# Mutating a minibinder against the phosphocarrier protein HPr

The target was the phosphocarrier protein HPr from Anatilimnocola.

Target sequence: MSETSAQRTVVVANTQGFHARPAHLFVKLAMSYKCKVQIRKGNQVIDGKSILDLLTLGAGNGTQLQLQATGADAEEAVEALAQLVEGGFGELNENGHEPAAN

Starting binder sequence: DKISKKEVRELLREILELFDEFNDPDEFYSLLEEVLRRVLKLAEKVRGDKEIRKPLEGLAELVVVFMNEDDNPEEAIEIIQKAIRKLIKKLEQ

Folding the sequences together gives this model.
């Protein structure tokens, strides 16, 4: 194996998970890296650069995912993508919670 | 398992019908959410057919872009409808 690989387990932090905006942001960020990006949810493994795969993954709040990358920039990609997911895709306030929806 | 091109075209036409009753800009986002939901269901049905799934990826991305941008709803709908009609026509052979 001549390629770097990296992985990191994350938990989806925002209420609606990988809905349209988070999926868009994730794919956009993943596409900025050259490595192969995959996401594992249980027995399901999907292409982290596919909007269809992300939207059909069923990753709601509290879902545990394993981010996997293979390639020269794999460690950087996994770190950046993990921060995006754990940060709730910018849908959390500065205290790490979503604003109340009354 | 594998659905026919005719069935795909019928499902795409059902998606087009969602636009027929749209006349309230405040319902634009929920309209696009329903369109996306149906595109995703169709994508699952054609999982193994790259010739159909690849243009569906493009359609889903188009809808997602409009869901995340402040665009003129009438223009966005027209662009999405045109993309769907183009895919239907491609599938007629």

All structures and binding outcomes described here were predicted computationally, not measured.

## Trial 1: E44H and E61D

E44H and E61D replaced binder glutamates that grazed target T56 and I51, respectively. Predicted affinity decreased, so the starting design remained the current lead. The variant had no reliable binding pose, leaving the cause unclear.

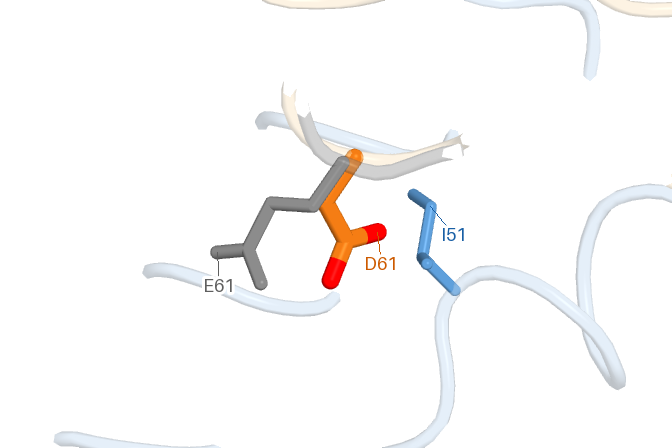
E61D near target I51, overlaid on the earlier pose, with the old side chain gray, the new one orange and target residues blue. Only one of the repeated predictions is pictured each time, with dashes for its possible hydrogen bonds; some don't hold up in repeat predictions, and the text doesn't count them.

## Trial 2: V64Y

Binder V64, in helix 3, rested against target H24 and I51. V64Y was a poorer predicted binder and was dropped. It could not be placed with confidence, perhaps because tyrosine was too bulky there.

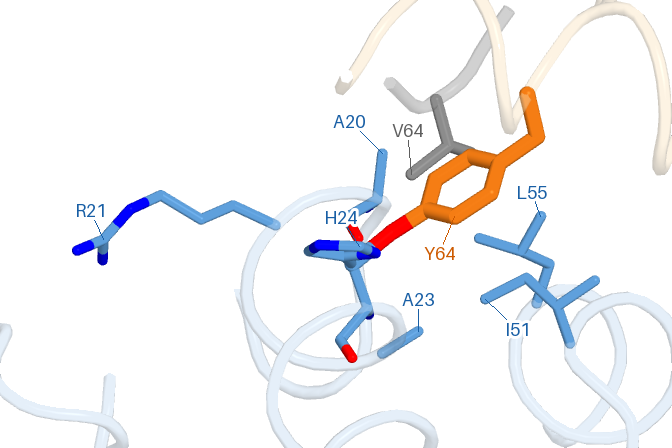
V64Y among target A20, H24, I51 and L55.

## Trial 3: D49N and N68F

D49N altered a binder loop residue without lasting target contact, and N68F a helix 3 residue touching target R21 and H24. Predicted affinity increased, and both mutations were kept. F68 met target A20 and R21 while N49 stayed uninvolved, suggesting that the ring's nonpolar surface helped, although neither mutation was tested alone.

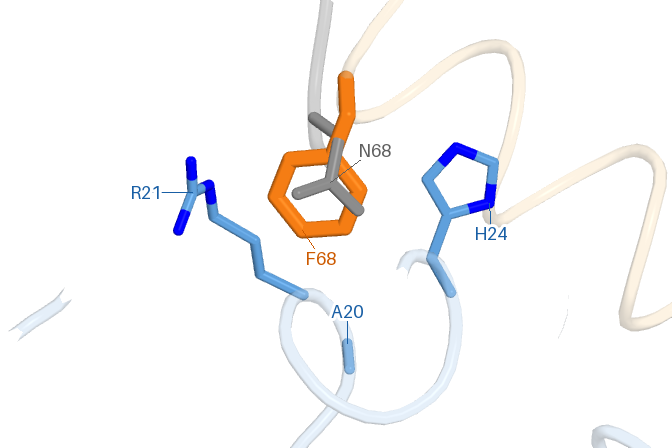
N68F beside target A20, R21 and H24.

## Trial 4: E61L and V64A

In the current lead, E61 brushed target I51 and V64 contacted target H24. With E61L and V64A, predicted affinity was far lower, and the pair was discarded. No dependable pose emerged to show which mutation was responsible.

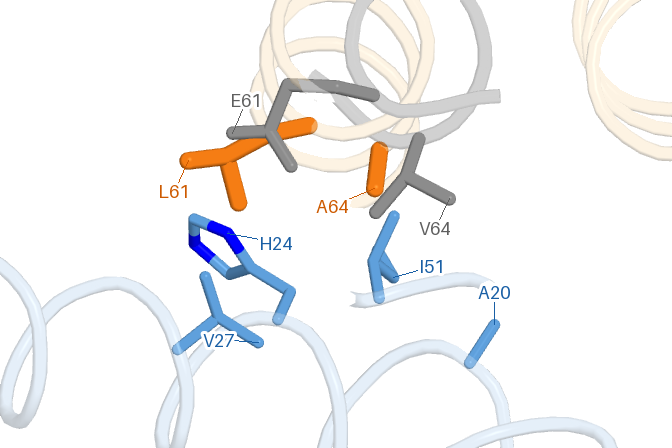
V64A and E61L with target A20, H24, V27 and I51.

## Trial 5: A60E

A60E replaced a helix 3 alanine that lightly touched target I51 and L52. The variant was a much poorer predicted binder, so alanine stayed. Its pose was uncertain, but a longer, charged side chain probably fitted badly beside these hydrophobic residues.

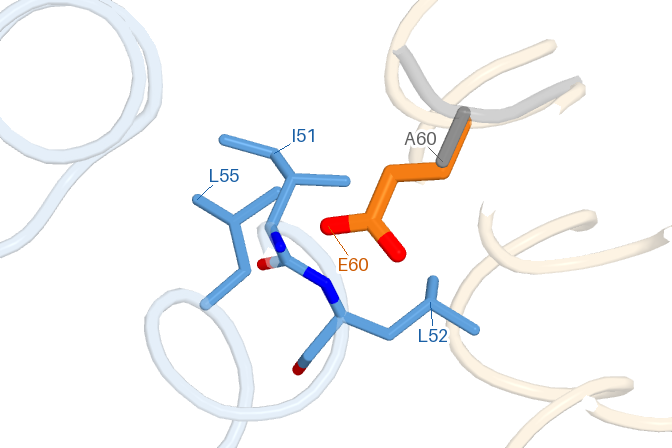
A60E overlaid on the earlier pose, near target I51, L52 and L55.

## Trial 6: E57D

Binder E57, in helix 3, lay against target S50, I51 and L52, hydrogen bonding to S50 and the backbone of the other two. E57D increased predicted affinity and entered the current lead. Aspartate retained the bonds to target S50 and the L52 backbone. No contact was added, but the shorter side chain may have given up less freedom on binding.

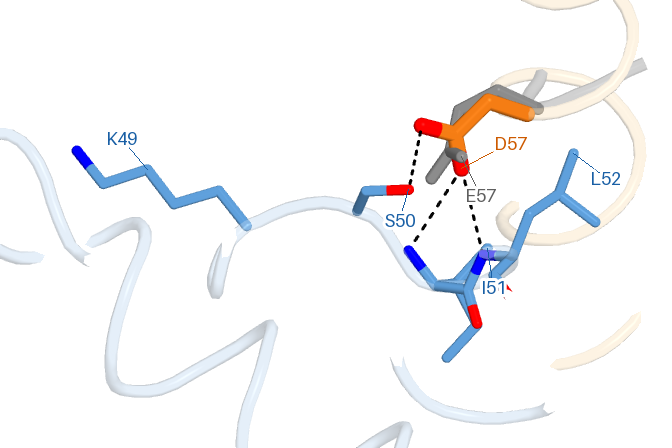
E57D alongside target K49, S50, I51 and L52.

## Trial 7: F68H

F68H exchanged the binder ring covering target A20, R21 and H24. Predicted affinity decreased sharply, and phenylalanine was retained. Histidine reached the same residues, but binder E69 lost its contact and hydrogen bond with target H24. A smaller, more polar ring seemed less suited to this patch.

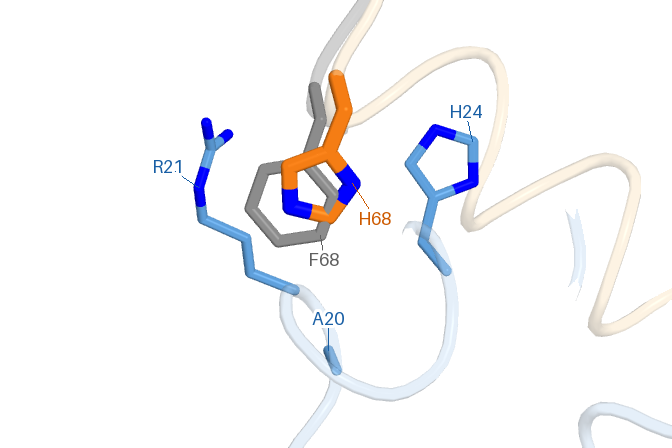
F68H against target A20, R21 and H24.

## Trial 8: L36I and R53Q

Binder L36, in helix 2, touched target L55, while binder R53, in helix 3, contacted target L52 and formed a salt bridge with target D53. L36I with R53Q gave a far poorer predicted binder and was rejected. I36 made no stable contact, Q53 only skimmed target L52, and binder E69 released target H24. Any of these losses could have contributed.

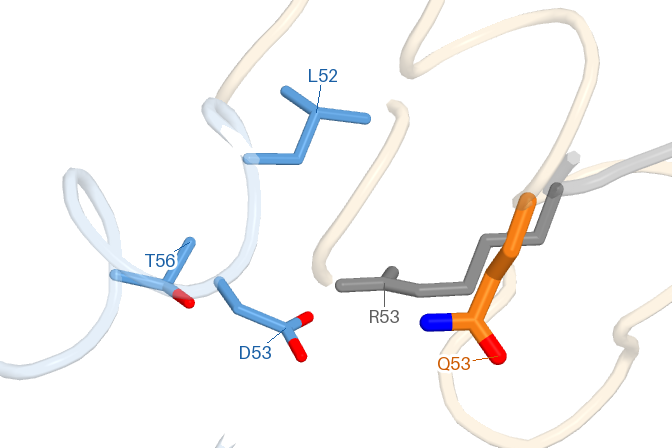
Binder R53Q near target L52, D53 and T56.

## Trial 9: L56S and F68L

L56S changed a helix 3 leucine just reaching target L52, and F68L removed the ring over target A20, R21 and H24. Predicted affinity was much lower, so neither was kept. S56 still grazed target L52, but L68 missed A20, and binder E69 lost its links to target H24 and K28. Removing the ring was a plausible cause, though serine may also have weakened the helix.

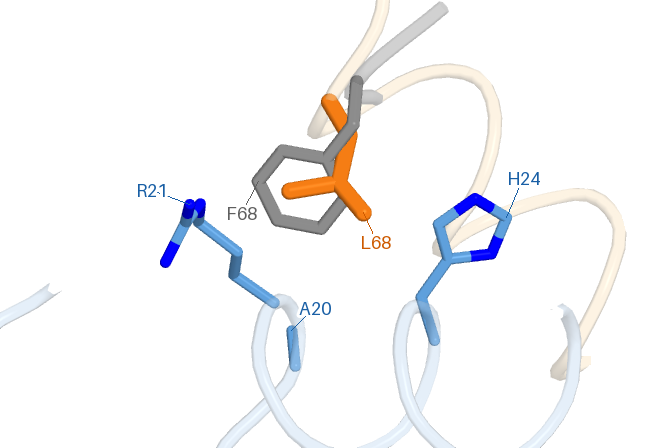
F68L with target A20, R21 and H24.

## Trial 10: L40K

Binder L40, in helix 2, leaned on target L55. L40K lowered predicted affinity and was set aside. Lysine reached target L55 and T56, while binder R53 lost contact with target L52. A charge was probably unfavorable on this largely nonpolar surface.

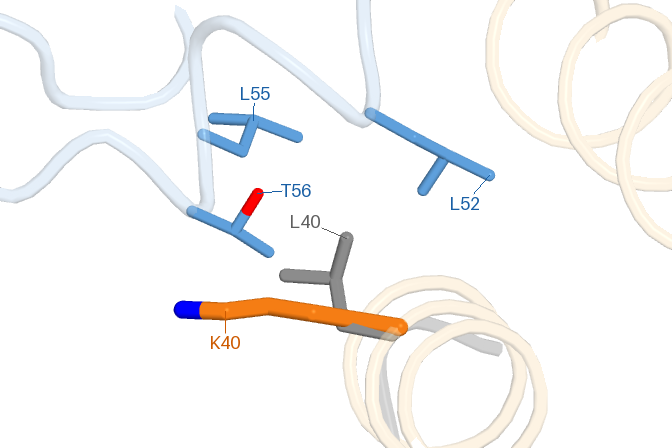
L40K beside target L52, L55 and T56.

## Trial 11: R47K and E61F

R47K altered a binder loop residue with no persistent target contact, and E61F a glutamate that skimmed target V27 and I51. This better predicted binder became the current lead. F61 settled against target V27, M31 and I51, while K47 stayed out of the interface. Covering that hydrophobic patch likely helped, though the mutations were not separated.

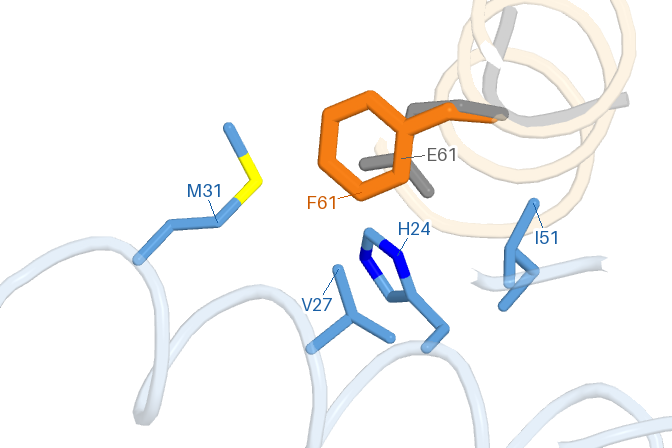
E61F among target H24, V27, M31 and I51.

## Trial 12: L36F

L36F enlarged a binder side chain touching target L55. Predicted affinity was essentially unchanged, and leucine stayed. F36 additionally reached target A20, and binder V64 and V65 gained contacts with target I51 and H24, respectively. The extra contacts brought no evident benefit.

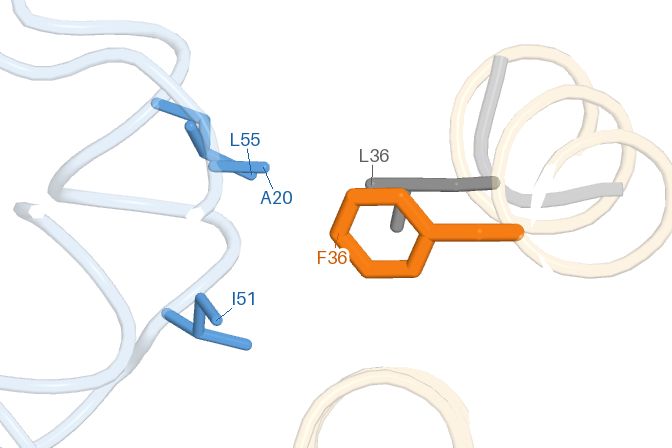
L36F near target A20, I51 and L55.

## Trial 13: L36F and V64M

L36F was next paired with V64M, at binder positions touching target L55 and H24, respectively. Predicted affinity decreased, leaving the current lead in place. F36 contacted target L55, M64 spanned A20, H24 and I51, and binder F61 gained contacts, but binder A60 lost target L52. Since L36F alone was neutral, crowding by methionine was the likelier cause.

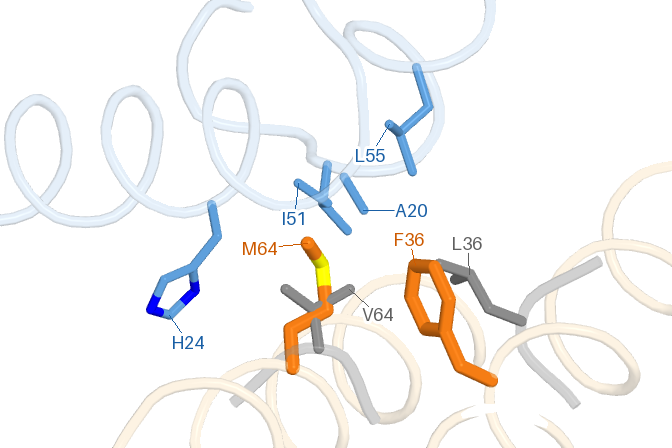
V64M and L36F with target A20, H24, I51 and L55.

## Trial 14: L40A and E69D

Binder L40 touched target L55, and E69, in helix 3, made a hydrogen bond to target H24 and a salt bridge to K28. Shortening both through L40A and E69D greatly decreased predicted affinity, and neither was adopted. A40 only brushed target L52 and T56, and D69 held no lasting contact. Both side chains may have been too short.

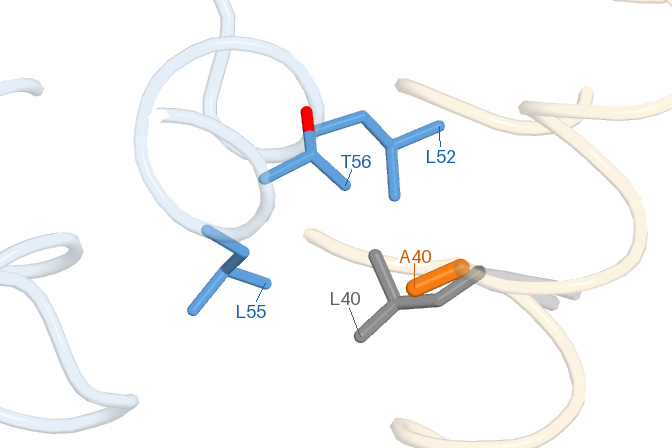
L40A near target L52, L55 and T56.

## Trial 15: F68W

F68W enlarged the binder ring lying across target A20, R21 and H24. The result was a poorer predicted binder and was not kept. Tryptophan contacted only R21 of that patch, suggesting a less complementary shape.

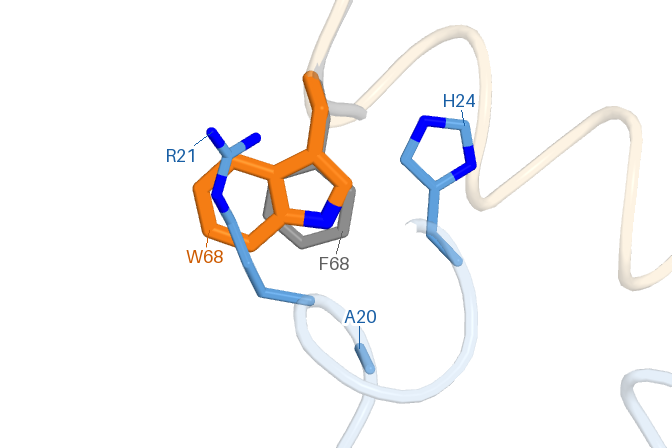
F68W beside target A20, R21 and H24.

## Trial 16: L40E and F68M

L40E replaced the binder leucine against target L55, and F68M the ring on target A20, R21 and H24. Predicted affinity was far lower, and both were discarded. No trustworthy pose was found, though earlier trials suggested that both the added charge and the missing ring were costly.

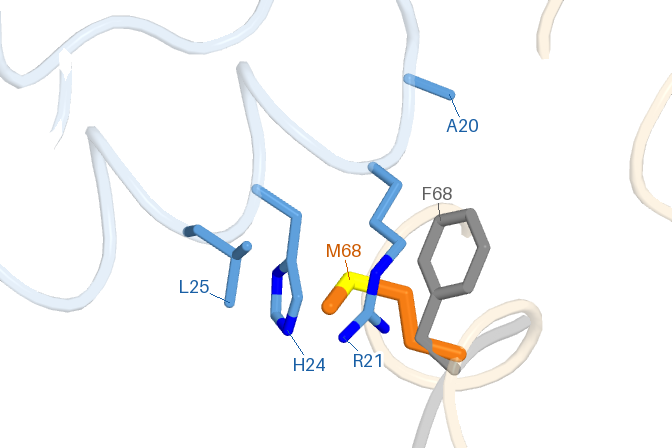
F68M overlaid on the earlier pose, with target A20, R21, H24 and L25.

## Trial 17: L40V and V64A

L40V and V64A trimmed binder residues touching target L55 and H24, respectively. Predicted affinity was higher, and both were carried forward. V40 contacted target L52 and L55, and binder F61 and V65 joined A64 against target H24. Smaller side chains may have let the helices seat more closely. V64A had also appeared in the much poorer predicted binder of trial 4, so its own effect remained unresolved.

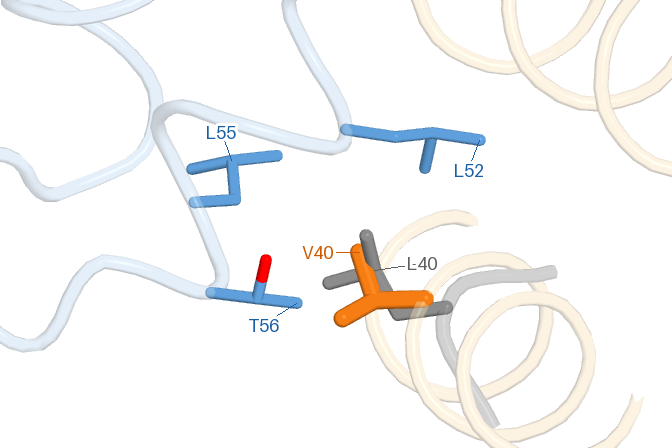
L40V with target L52, L55 and T56.

## Trial 18: A64P

A64P put proline into helix 3 where alanine touched target H24. Predicted affinity decreased, so alanine remained. P64 kept that contact, but binder V40 lost target L52 and binder V65 lost target H24. Proline, which lacks a backbone amide hydrogen, probably distorted the helix.

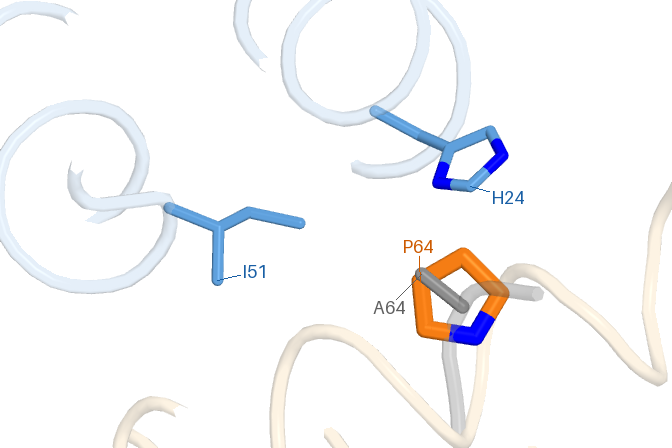
A64P next to target H24 and I51.

## Trial 19: R53Y

In the current lead, R53 formed a salt bridge with target D53. R53Y was a better predicted binder and was adopted. Tyrosine lay against target L52 and hydrogen bonded to both the side chain and backbone of target D53. This combination apparently outweighed losing the salt bridge and binder V40's contact with target L52.

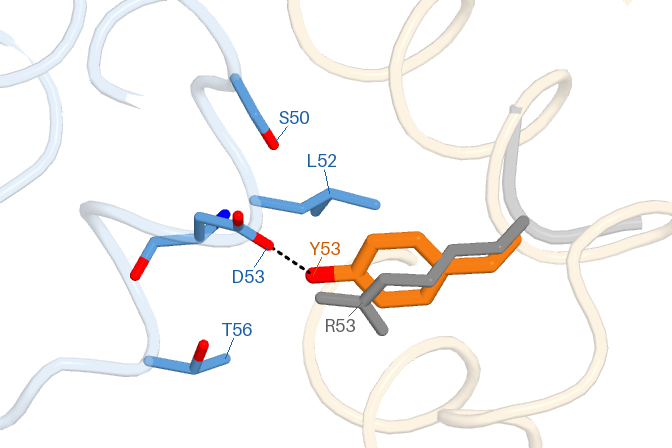
Binder R53Y among target S50, L52, D53 and T56.

## The resulting design

The best design came from trial 19 and carried L40V, R47K, D49N, R53Y, E57D, E61F, V64A and N68F. Its predicted affinity was far higher than the starting design's, and its interface was modelled with confidence.

Final binder sequence: DKISKKEVRELLREILELFDEFNDPDEFYSLLEEVLRRVVKLAEKVKGNKEIYKPLDGLAFLVAVFMFEDDNPEEAIEIIQKAIRKLIKKLEQ

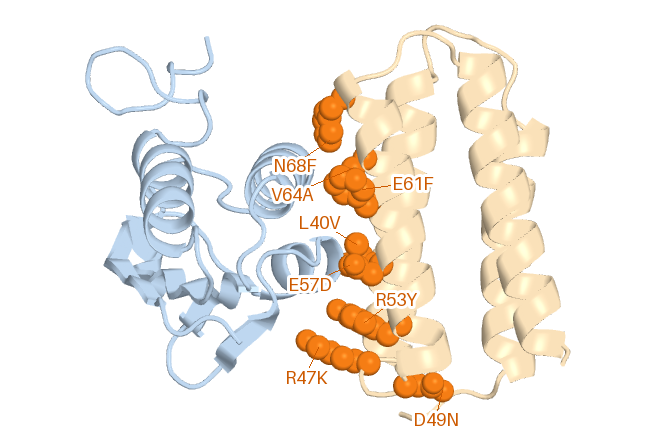
The final complex, with the target pale blue, the binder pale orange and side chains that differ from the start as orange spheres.

## What this target wants from a binder

The predictions favored an interface carried mainly by binder helix 3, with aromatic side chains along its length: Y53 on target L52 and D53, F61 on target H24, V27, M31 and I51, and F68 on target A20, R21 and H24. Two acidic binder residues served as polar anchors, D57 at target S50 and the adjoining backbone, and E69 at target H24 and K28. Between the rings, small side chains suited binder positions 60 and 64. From helix 2, nonpolar L36, V40 and A43 covered target L55 and L52.

The predictions disfavored charge at binder positions 40 and 60, bulk or proline at 64, and every replacement tried for F68. Shortening E69 or cutting position 40 down to alanine also looked risky, although those mutations were only tested together.